# Nanobody replacements against sulfur reduction protein DsrE

The target was the bacterial sulfur reduction protein DsrE.

Target sequence: MLNDQKKLGLMVSVSPDKPGFAQALTQAEKALANGDKVYLYCIDDAVEGLSDSRLIKLKSNGLNLFGCAYSVRQRKLPLNDSAIFTGLSVLSDIMADTDRFESFN

Starting nanobody, numbered sequentially: EVQLVESGGGLVQPGGSLTLSCAASGFTGRINFMAWYRQAPGKKRELVAGITDDDEPLYADSVKGRFTISRDNAKNSVYLQMNSLRAEDTAVYYCAARSVLLSSSIDGVDYWGQGTLVTVSS

The two are predicted to dock like this:
């Protein structure tokens, strides 16, 4: 089995109470445990989960967490330090440069 | 080598205005997010305002309507226009930049300036 580090990109667009959000976090947790680099981008309703304790725990375990700045502003969410806030340029980079990319809507 | 150089701090009376500036140099890729943080004596450093590389601004509730962040991509510079200043705005203000280089082993690296002092006092 190859012992190289894979890069997993995940995009989540649903709020933290939806199955898709939990499914994305399960994929992130599994990949982090396997030694992969994991990039998770929250867009639309998923930005409500940037303060979710499950995501904060994954970030402490090495998850690269991103939030759509536009989605945060439109929802008037409190500003915090939980994620790197970006536009779509980082999402585009994640899609192009990871070994696998999955979206959870 | 990445450098962030702040300027524009000083002493100002309540109700006054200041413009903070930060020039970034040494970046070889996209600067995905530029921001201003502040730290008052005895308090935790807090994010005040940030702006993405598509010019999407974000503000802390405590400064909404009084502060305006803007970015000049041609100069790799970020600005904080601070109006209606209050004693509570007294802090050291730090410029920060975040760059994500997915092709590199260094991801999510935060770069910090040395800070510029803003004192709001009568």
């Amino acid at each position: 089995m190859l012992n190289d580090q894979k890069k997993l990109g995940l995009m989540v667009s649903v709020s933290p109470d939806k199955p898709g959000f939990a499914q994305a976090l399960t994929q992130a947790e599994k990949a982090l445990a396997n030694g992969d680099k994991v990039y998770l981008y929250c867009i639309d309703d998923a930005v409500e989960g940037l303060s979710d304790s499950r995501l904060i725990k994954l970030k402490s375990n090495g998850l690269n967490l991103f939030g759509c700045a536009y989605s945060v502003r439109q929802r008037k969410l409190p500003l915090n330090d939980s994620a790197i806030f970006t536009g779509l340029s980082v999402l585009s980079d994640i899609m192009a440069d990871t070994d696998r990319f999955e979206s959870f809507n | 080598e990445v450098q962030l150089v702040e300027s524009g701090g000083g002493l100002v009376q309540p109700g006054g205005s200041l413009t903070l500036s930060c020039a970034a140099s040494g970046f070889t890729g996209r600067i995905n997010f530029m921001a201003w943080y502040r730290q008052a004596p005895g308090k935790k450093r807090e994010l005040v305002a940030g702006i993405t590389d598509d010019d999407e601004p974000l503000y802390a509730d405590s400064v909404k309507g009084r502060f305006t962040i803007s970015r000049d991509n041609a100069k790799n510079s970020v600005y904080l226009q601070m109006n209606s200043l209050r004693a509570e705005d007294t802090a050291v203000y730090y410029c920060a930049a975040r760059s994500v280089l997915l092709s590199s082993s260094i991801d999510g690296v935060d770069y910090w300036g040395q800070g510029t002092l803003v004192t709001v006092s009568s």

All structures and binding effects described here were predicted by computation, and none was measured experimentally.

## Trial 1: Leu58→Val/Tyr59→Phe

Leu58→Val/Tyr59→Phe, in CDR2, scored below the starting design, which remained the parent. Leu58 had packed against target Ala69, Val72, Arg73, Leu79 and Phe85, whereas valine reached only Ala69 and Leu79. Either aromatic residue at position 59 merely grazed target Leu79, so shortening residue 58 was the likelier cause.

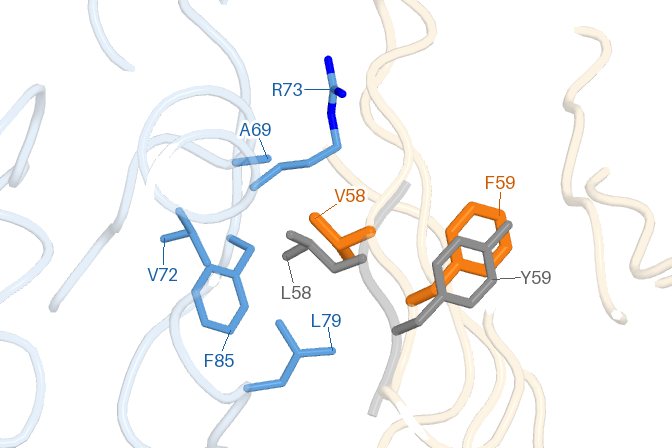
Leu58→Val/Tyr59→Phe, with old side chains in gray, new ones in orange, and target Ala69, Val72, Arg73, Leu79 and Phe85 in blue. Dashes in these pictures mark polar contacts in a single prediction; the text counts only contacts that most of the models share.

## Trial 2: Asp54→Arg/Val100→Tyr

Predicted affinity was far lower with Asp54→Arg/Val100→Tyr, and the pair was dropped. In the parent, CDR2 Asp54 had brushed target Gly87, Leu88 and Ser89, while CDR3 Val100 rested on target Phe66. The variant could not be placed reliably on the target, leaving the roles of reversed charge and added bulk unresolved.

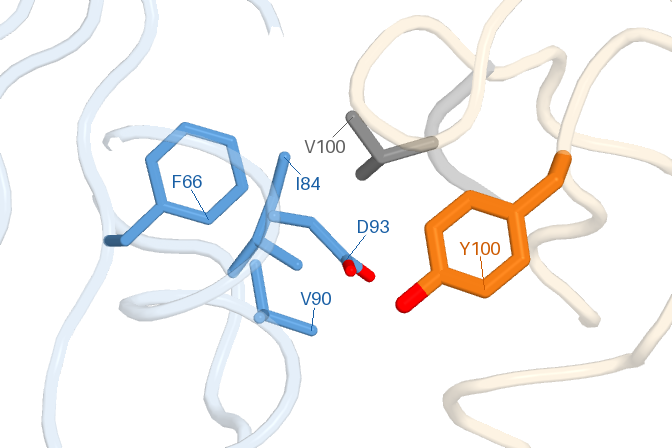
Val100→Tyr beside target Phe66, Ile84, Val90 and Asp93.

## Trial 3: Asn32→Asp/Leu101→Lys

Asn32→Asp/Leu101→Lys was predicted to be advantageous and became the parent. CDR1 residue 32 touched target Val90 before and after, and CDR3 residue 101 had no consistent partner in either form. Binder Arg98 lost its hydrogen bond to the backbone of target Ala83. These contacts did not explain the gain.

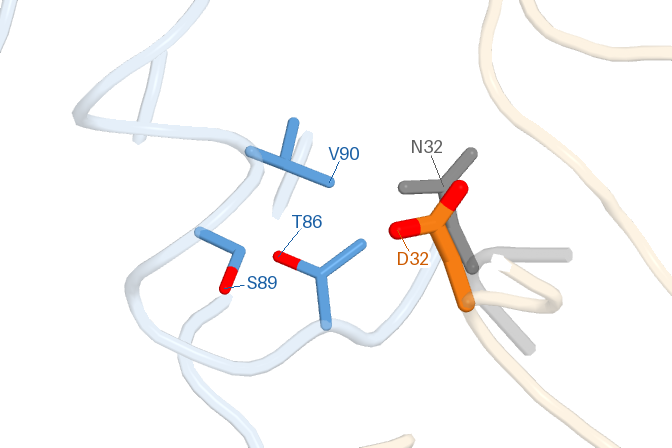
Asn32→Asp near target Thr86, Ser89 and Val90.

## Trial 4: Phe33→Met

Phe33→Met, in CDR1, scored above the parent and was carried forward. Methionine preserved the contact with target Phe85. Binder Leu47 and Asp61 gained packing against target Asn80 and Pro78, respectively, and binder Tyr59 formed a backbone-to-backbone hydrogen bond with target Leu79, although binder Glu56 stopped packing against target Arg73. The more flexible side chain may have let the nanobody settle against the target loop around Leu79.

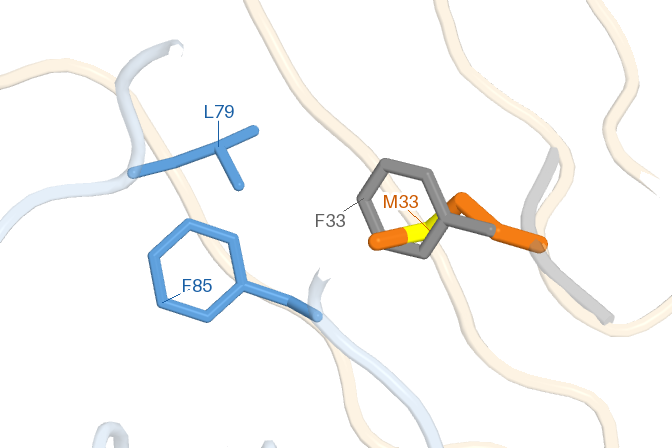
Phe33→Met with target Leu79 and Phe85.

## Trial 5: Glu56→Thr/Gly108→Pro

With Glu56→Thr/Gly108→Pro, predicted affinity was higher, and both replacements entered the parent. In CDR2, Glu56 had touched target Ala69 and Tyr70 and formed a salt bridge with Arg73. Threonine instead packed against Ala69 and Arg73, while the backbone of binder Pro57 gained a hydrogen bond to that arginine.

In CDR3, Pro108 met target Ile84, where glycine had made no lasting contact. Binder Arg98 also bonded to the backbone of target Phe85, and binder Ile106 reached target Phe66, although Met33 and Leu102 of the binder lost some packing. Proline may have steadied the loop, but neither replacement was tested alone.

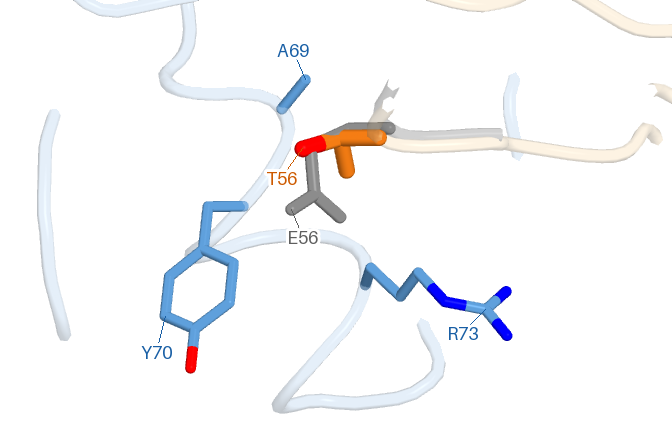
Glu56→Thr beside target Ala69, Tyr70 and Arg73.

## Trial 6: Asp54→Ser/Thr56→Ala

Asp54→Ser/Thr56→Ala scored far below the parent and was discarded. Residue 54 stayed at the margin of the interface. Ala56 kept target Ala69 but exchanged Arg73 for Tyr70, and the backbone hydrogen bonds from binder Pro57 and Tyr59 disappeared. Alanine may have been too small to hold CDR2 in place, though the serine could also have contributed.

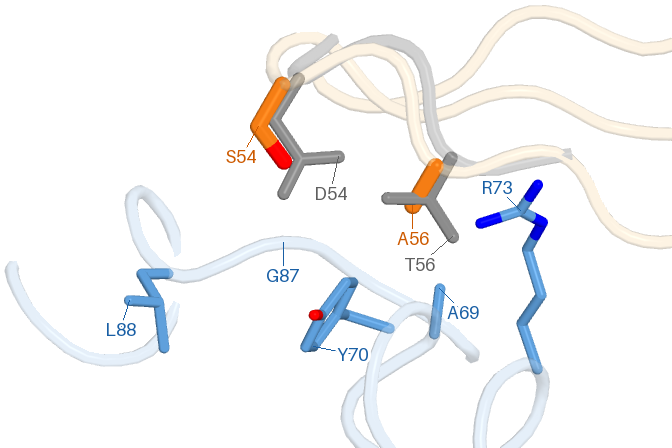
Asp54→Ser/Thr56→Ala with target Ala69, Tyr70, Arg73, Gly87 and Leu88.

## Trial 7: Thr56→Arg

Thr56→Arg was predicted to be severely damaging, so threonine stayed. Arginine lay against target Tyr70 instead of Ala69 and Arg73, and binder Leu47, Tyr59 and Asp61 lost contacts along the target's Pro78–Asn80 loop. A long, positive side chain was probably a poor neighbor for the positively charged Arg73.

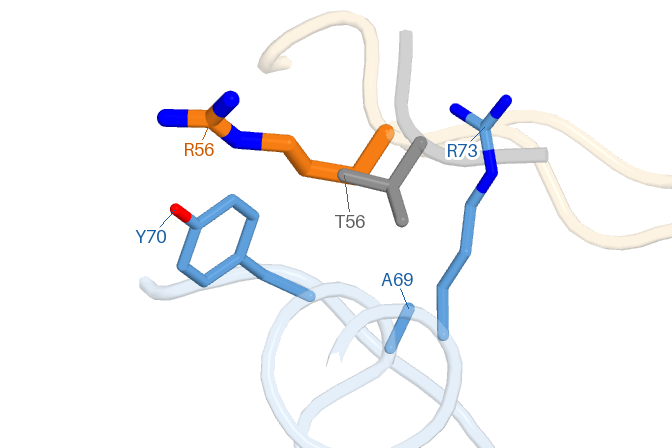
Thr56→Arg near target Ala69, Tyr70 and Arg73.

## Trial 8: Thr56→Phe

Predicted affinity was lower for Thr56→Phe, which was not kept. Like arginine, phenylalanine traded target Ala69 and Arg73 for Tyr70, but the rest of the interface held. That could explain the smaller penalty, and it suggested that bulk was unwelcome here even without a charge.

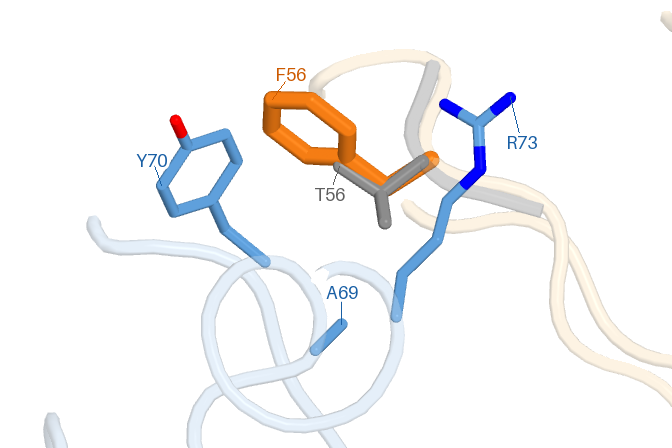
Thr56→Phe with target Ala69, Tyr70 and Arg73.

## Trial 9: Asp32→Gly

Asp32→Gly scored below the parent and was set aside. Glycine gave up target Val90 and only skimmed Phe85 and Thr86. Binder Met33 and Tyr37 gained contacts, but Arg98 lost its bond to the backbone of target Phe85, and Val100 left target Phe66. A side chain at position 32 may therefore have helped to position CDR3.

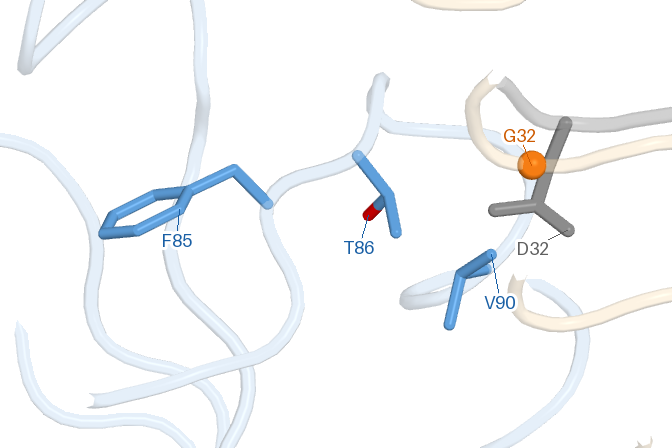
Asp32→Gly near target Phe85, Thr86 and Val90.

## Trial 10: Pro57→Thr/Leu102→Ala

Pro57→Thr/Leu102→Ala gave much lower predicted affinity, and the parent stood. CDR3 Leu102 had packed against target Tyr39, Ile94 and Asp97, with its backbone hydrogen-bonded to Lys7 and Tyr39; alanine maintained none of this. Thr57 hydrogen-bonded to target Arg73 but lacked proline's packing. Losing the leucine's hydrophobic surface probably mattered, although contacts with the target's Pro78–Asn80 loop were lost too.

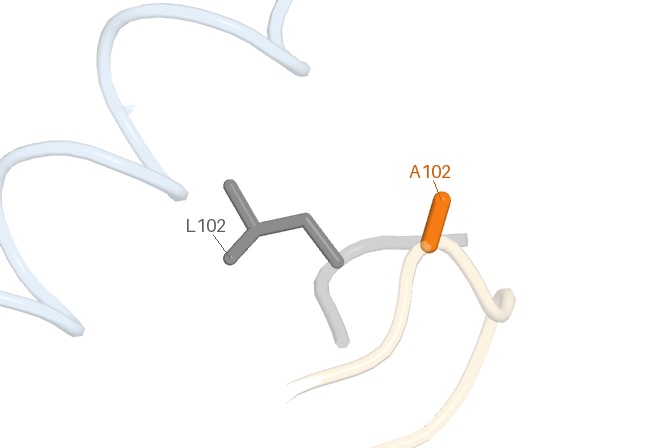
Leu102→Ala, with the old binder overlaid on the new pose and no target residue near enough to draw.

## Trial 11: Pro57→Gln/Val100→Tyr

Pro57→Gln/Val100→Tyr was predicted to be damaging and was not adopted. Gln57 retained the backbone bond to target Arg73 without the packing. Tyr100 kept target Val90 but swapped Phe66 for Asp93, while binder Leu102 lost its hold on target Lys7 and Ile94. The large ring may have displaced this stretch of CDR3.

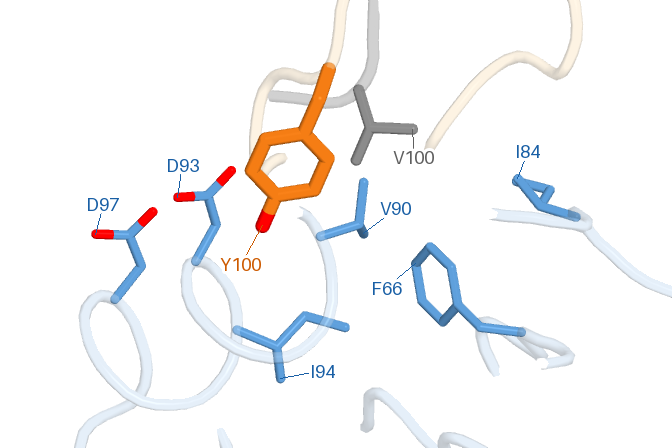
Val100→Tyr among target Phe66, Val90, Asp93 and Ile94.

## Trial 12: Asp53→Leu/Leu102→Val

The Asp53→Leu/Leu102→Val variant scored far below the parent and was dropped. In CDR2, the nonpolar Leu53 could not reproduce aspartate's hydrogen bond to target Ser89. Val102 kept target Ile94 but left Lys7, Tyr39 and Asp97 for Phe66, Val90 and a backbone bond to Asp93. Binder Arg30 lost its salt bridge to that aspartate, and new contacts elsewhere in CDR1 apparently failed to compensate.

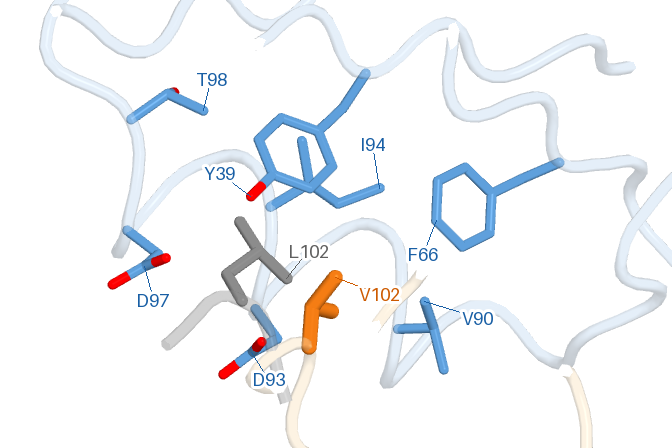
Leu102→Val among target Tyr39, Phe66, Val90, Asp93, Ile94 and Asp97.

## Trial 13: Arg30→Asn/Asp53→Lys

After Arg30→Asn/Asp53→Lys, predicted affinity was lower, leaving the parent unchanged. CDR1 Arg30 had leaned on target Ser89 and paired with Asp93, while binder Asp53 had hydrogen-bonded to the same serine. Neither new residue engaged the target consistently, suggesting that these polar links to the target helix were useful, at least collectively.

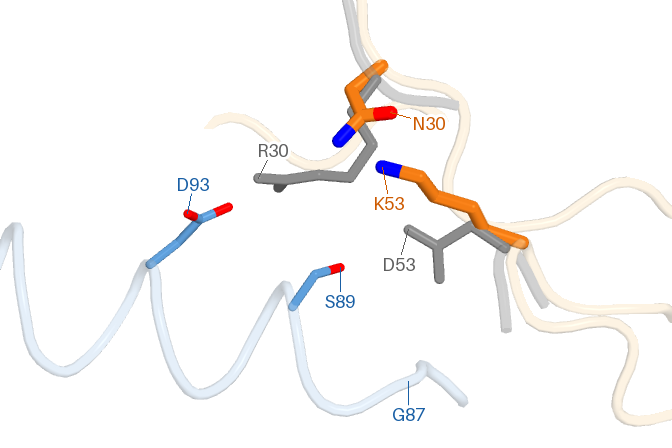
Arg30→Asn/Asp53→Lys with target Gly87, Ser89 and Asp93.

## Trial 14: Leu58→Phe

Leu58→Phe was predicted to be strongly damaging, and leucine was retained. The ring kept target Leu79 and Phe85 but lost Ala69, Val72 and Arg73 on the helix. The flanking binder residues, Pro57 and Tyr59, also lost their backbone hydrogen bonds. This site seemed to depend on shape as well as hydrophobicity.

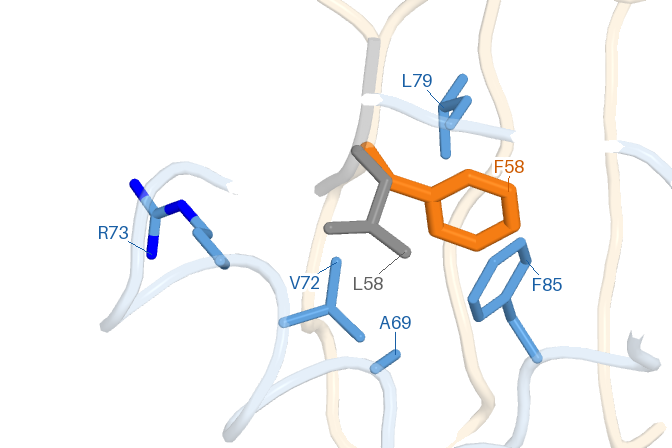
Leu58→Phe among target Ala69, Val72, Arg73, Leu79 and Phe85.

## Trial 15: Thr56→Leu/Leu102→Trp

Thr56→Leu/Leu102→Trp scored far below the parent and was discarded. Leu56 preserved threonine's partners and added target Tyr70, whereas Trp102 held only target Tyr39. Binder Arg30, Thr52 and Ile106 also lost packing. The contacts pointed toward an oversized tryptophan, without excluding a cost at position 56.

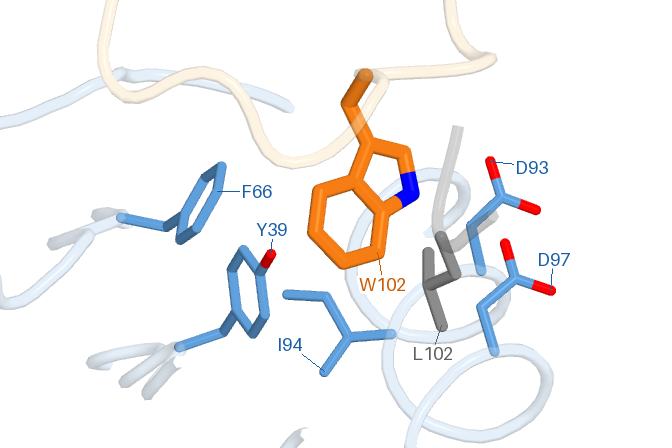
Leu102→Trp near target Tyr39, Phe66, Ile94 and Asp97, with the old binder overlaid on the new pose.

## Trial 16: Gly50→Tyr/Asp53→Leu

Predicted affinity was far lower with Gly50→Tyr/Asp53→Leu, so neither CDR2 replacement was kept. Gly50 had scarcely reached target Leu79, while tyrosine packed against target Phe85 and bonded to its backbone. Binder Asp107 also gained a salt bridge to target Lys37. However, binder residues 53 and 57 lost their hydrogen bonds to target Ser89 and Arg73, respectively. Disruption of the existing fit probably outweighed the additions.

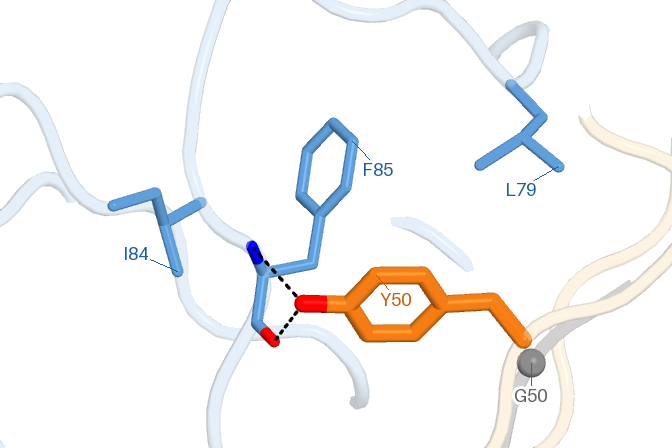
Gly50→Tyr beside target Leu79, Ile84 and Phe85.

## Trial 17: Leu58→Val/Leu102→Arg

Leu58→Val/Leu102→Arg was predicted to be highly damaging and was rejected. Val58 retained only target Leu79, and Arg102 found no stable partner. The nanobody shifted on the target and lost the backbone bonds made by its Pro57 and Tyr59, consistent with weakening two hydrophobic anchors at once.

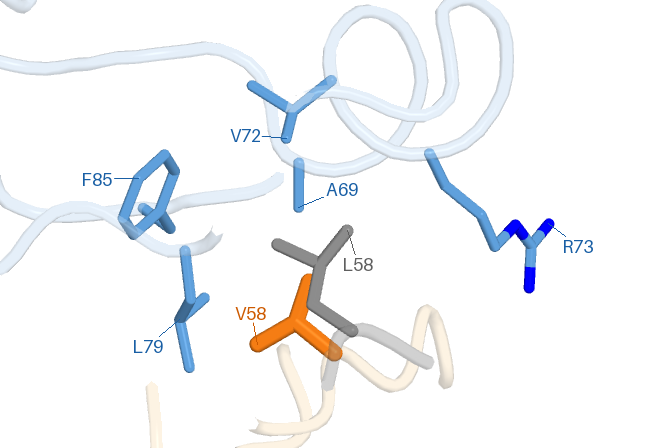
Leu58→Val with target Ala69, Val72, Arg73, Leu79 and Phe85.

## The resulting design and what the predictions favored

The best design came from trial 5 and carried Asn32→Asp/Phe33→Met/Glu56→Thr/Leu101→Lys/Gly108→Pro. It scored far above the starting nanobody, and its interface was predicted with confidence.

Final sequence: EVQLVESGGGLVQPGGSLTLSCAASGFTGRIDMMAWYRQAPGKKRELVAGITDDDTPLYADSVKGRFTISRDNAKNSVYLQMNSLRAEDTAVYYCAARSVKLSSSIDPVDYWGQGTLVTVSS

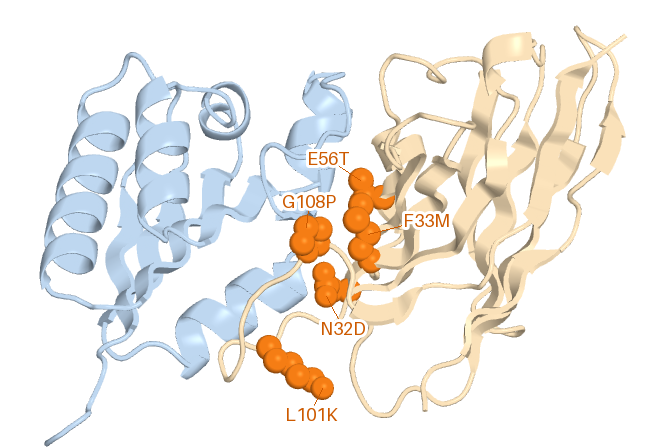
The final complex, with the target in pale blue, the binder in pale orange and side chains that differ from the start as orange spheres.

The predictions favored leucine at two binder positions: Leu58 between the target's Ala69–Arg73 helical stretch, Leu79 and Phe85, and Leu102 against target Tyr39, Ile94 and Asp97. Every variant with a smaller or larger residue at either position scored below its parent, although only Leu58→Phe was tested alone.

Around these anchors, the preferred binder had threonine at 56 beside target Arg73, flexible methionine at 33, and aspartate rather than glycine at 32. Its nonpolar Val100, Ile106 and Pro108 covered the patch formed by target Phe66, Ile84 and Val90. Polar support came from binder Arg30 and Asp53 facing target Asp93 and Ser89, and from the backbones of binder Pro57 and Tyr59 facing target Arg73 and Leu79.

The predictions argued against arginine or phenylalanine at binder position 56 and, on the evidence of paired replacements only, against tyrosine at 100 or giving up Asp53 or Pro57. Overall, they favored side chains that preserved both leucine anchors and the CDR2 backbone hydrogen bonds over those that added contacts at their expense.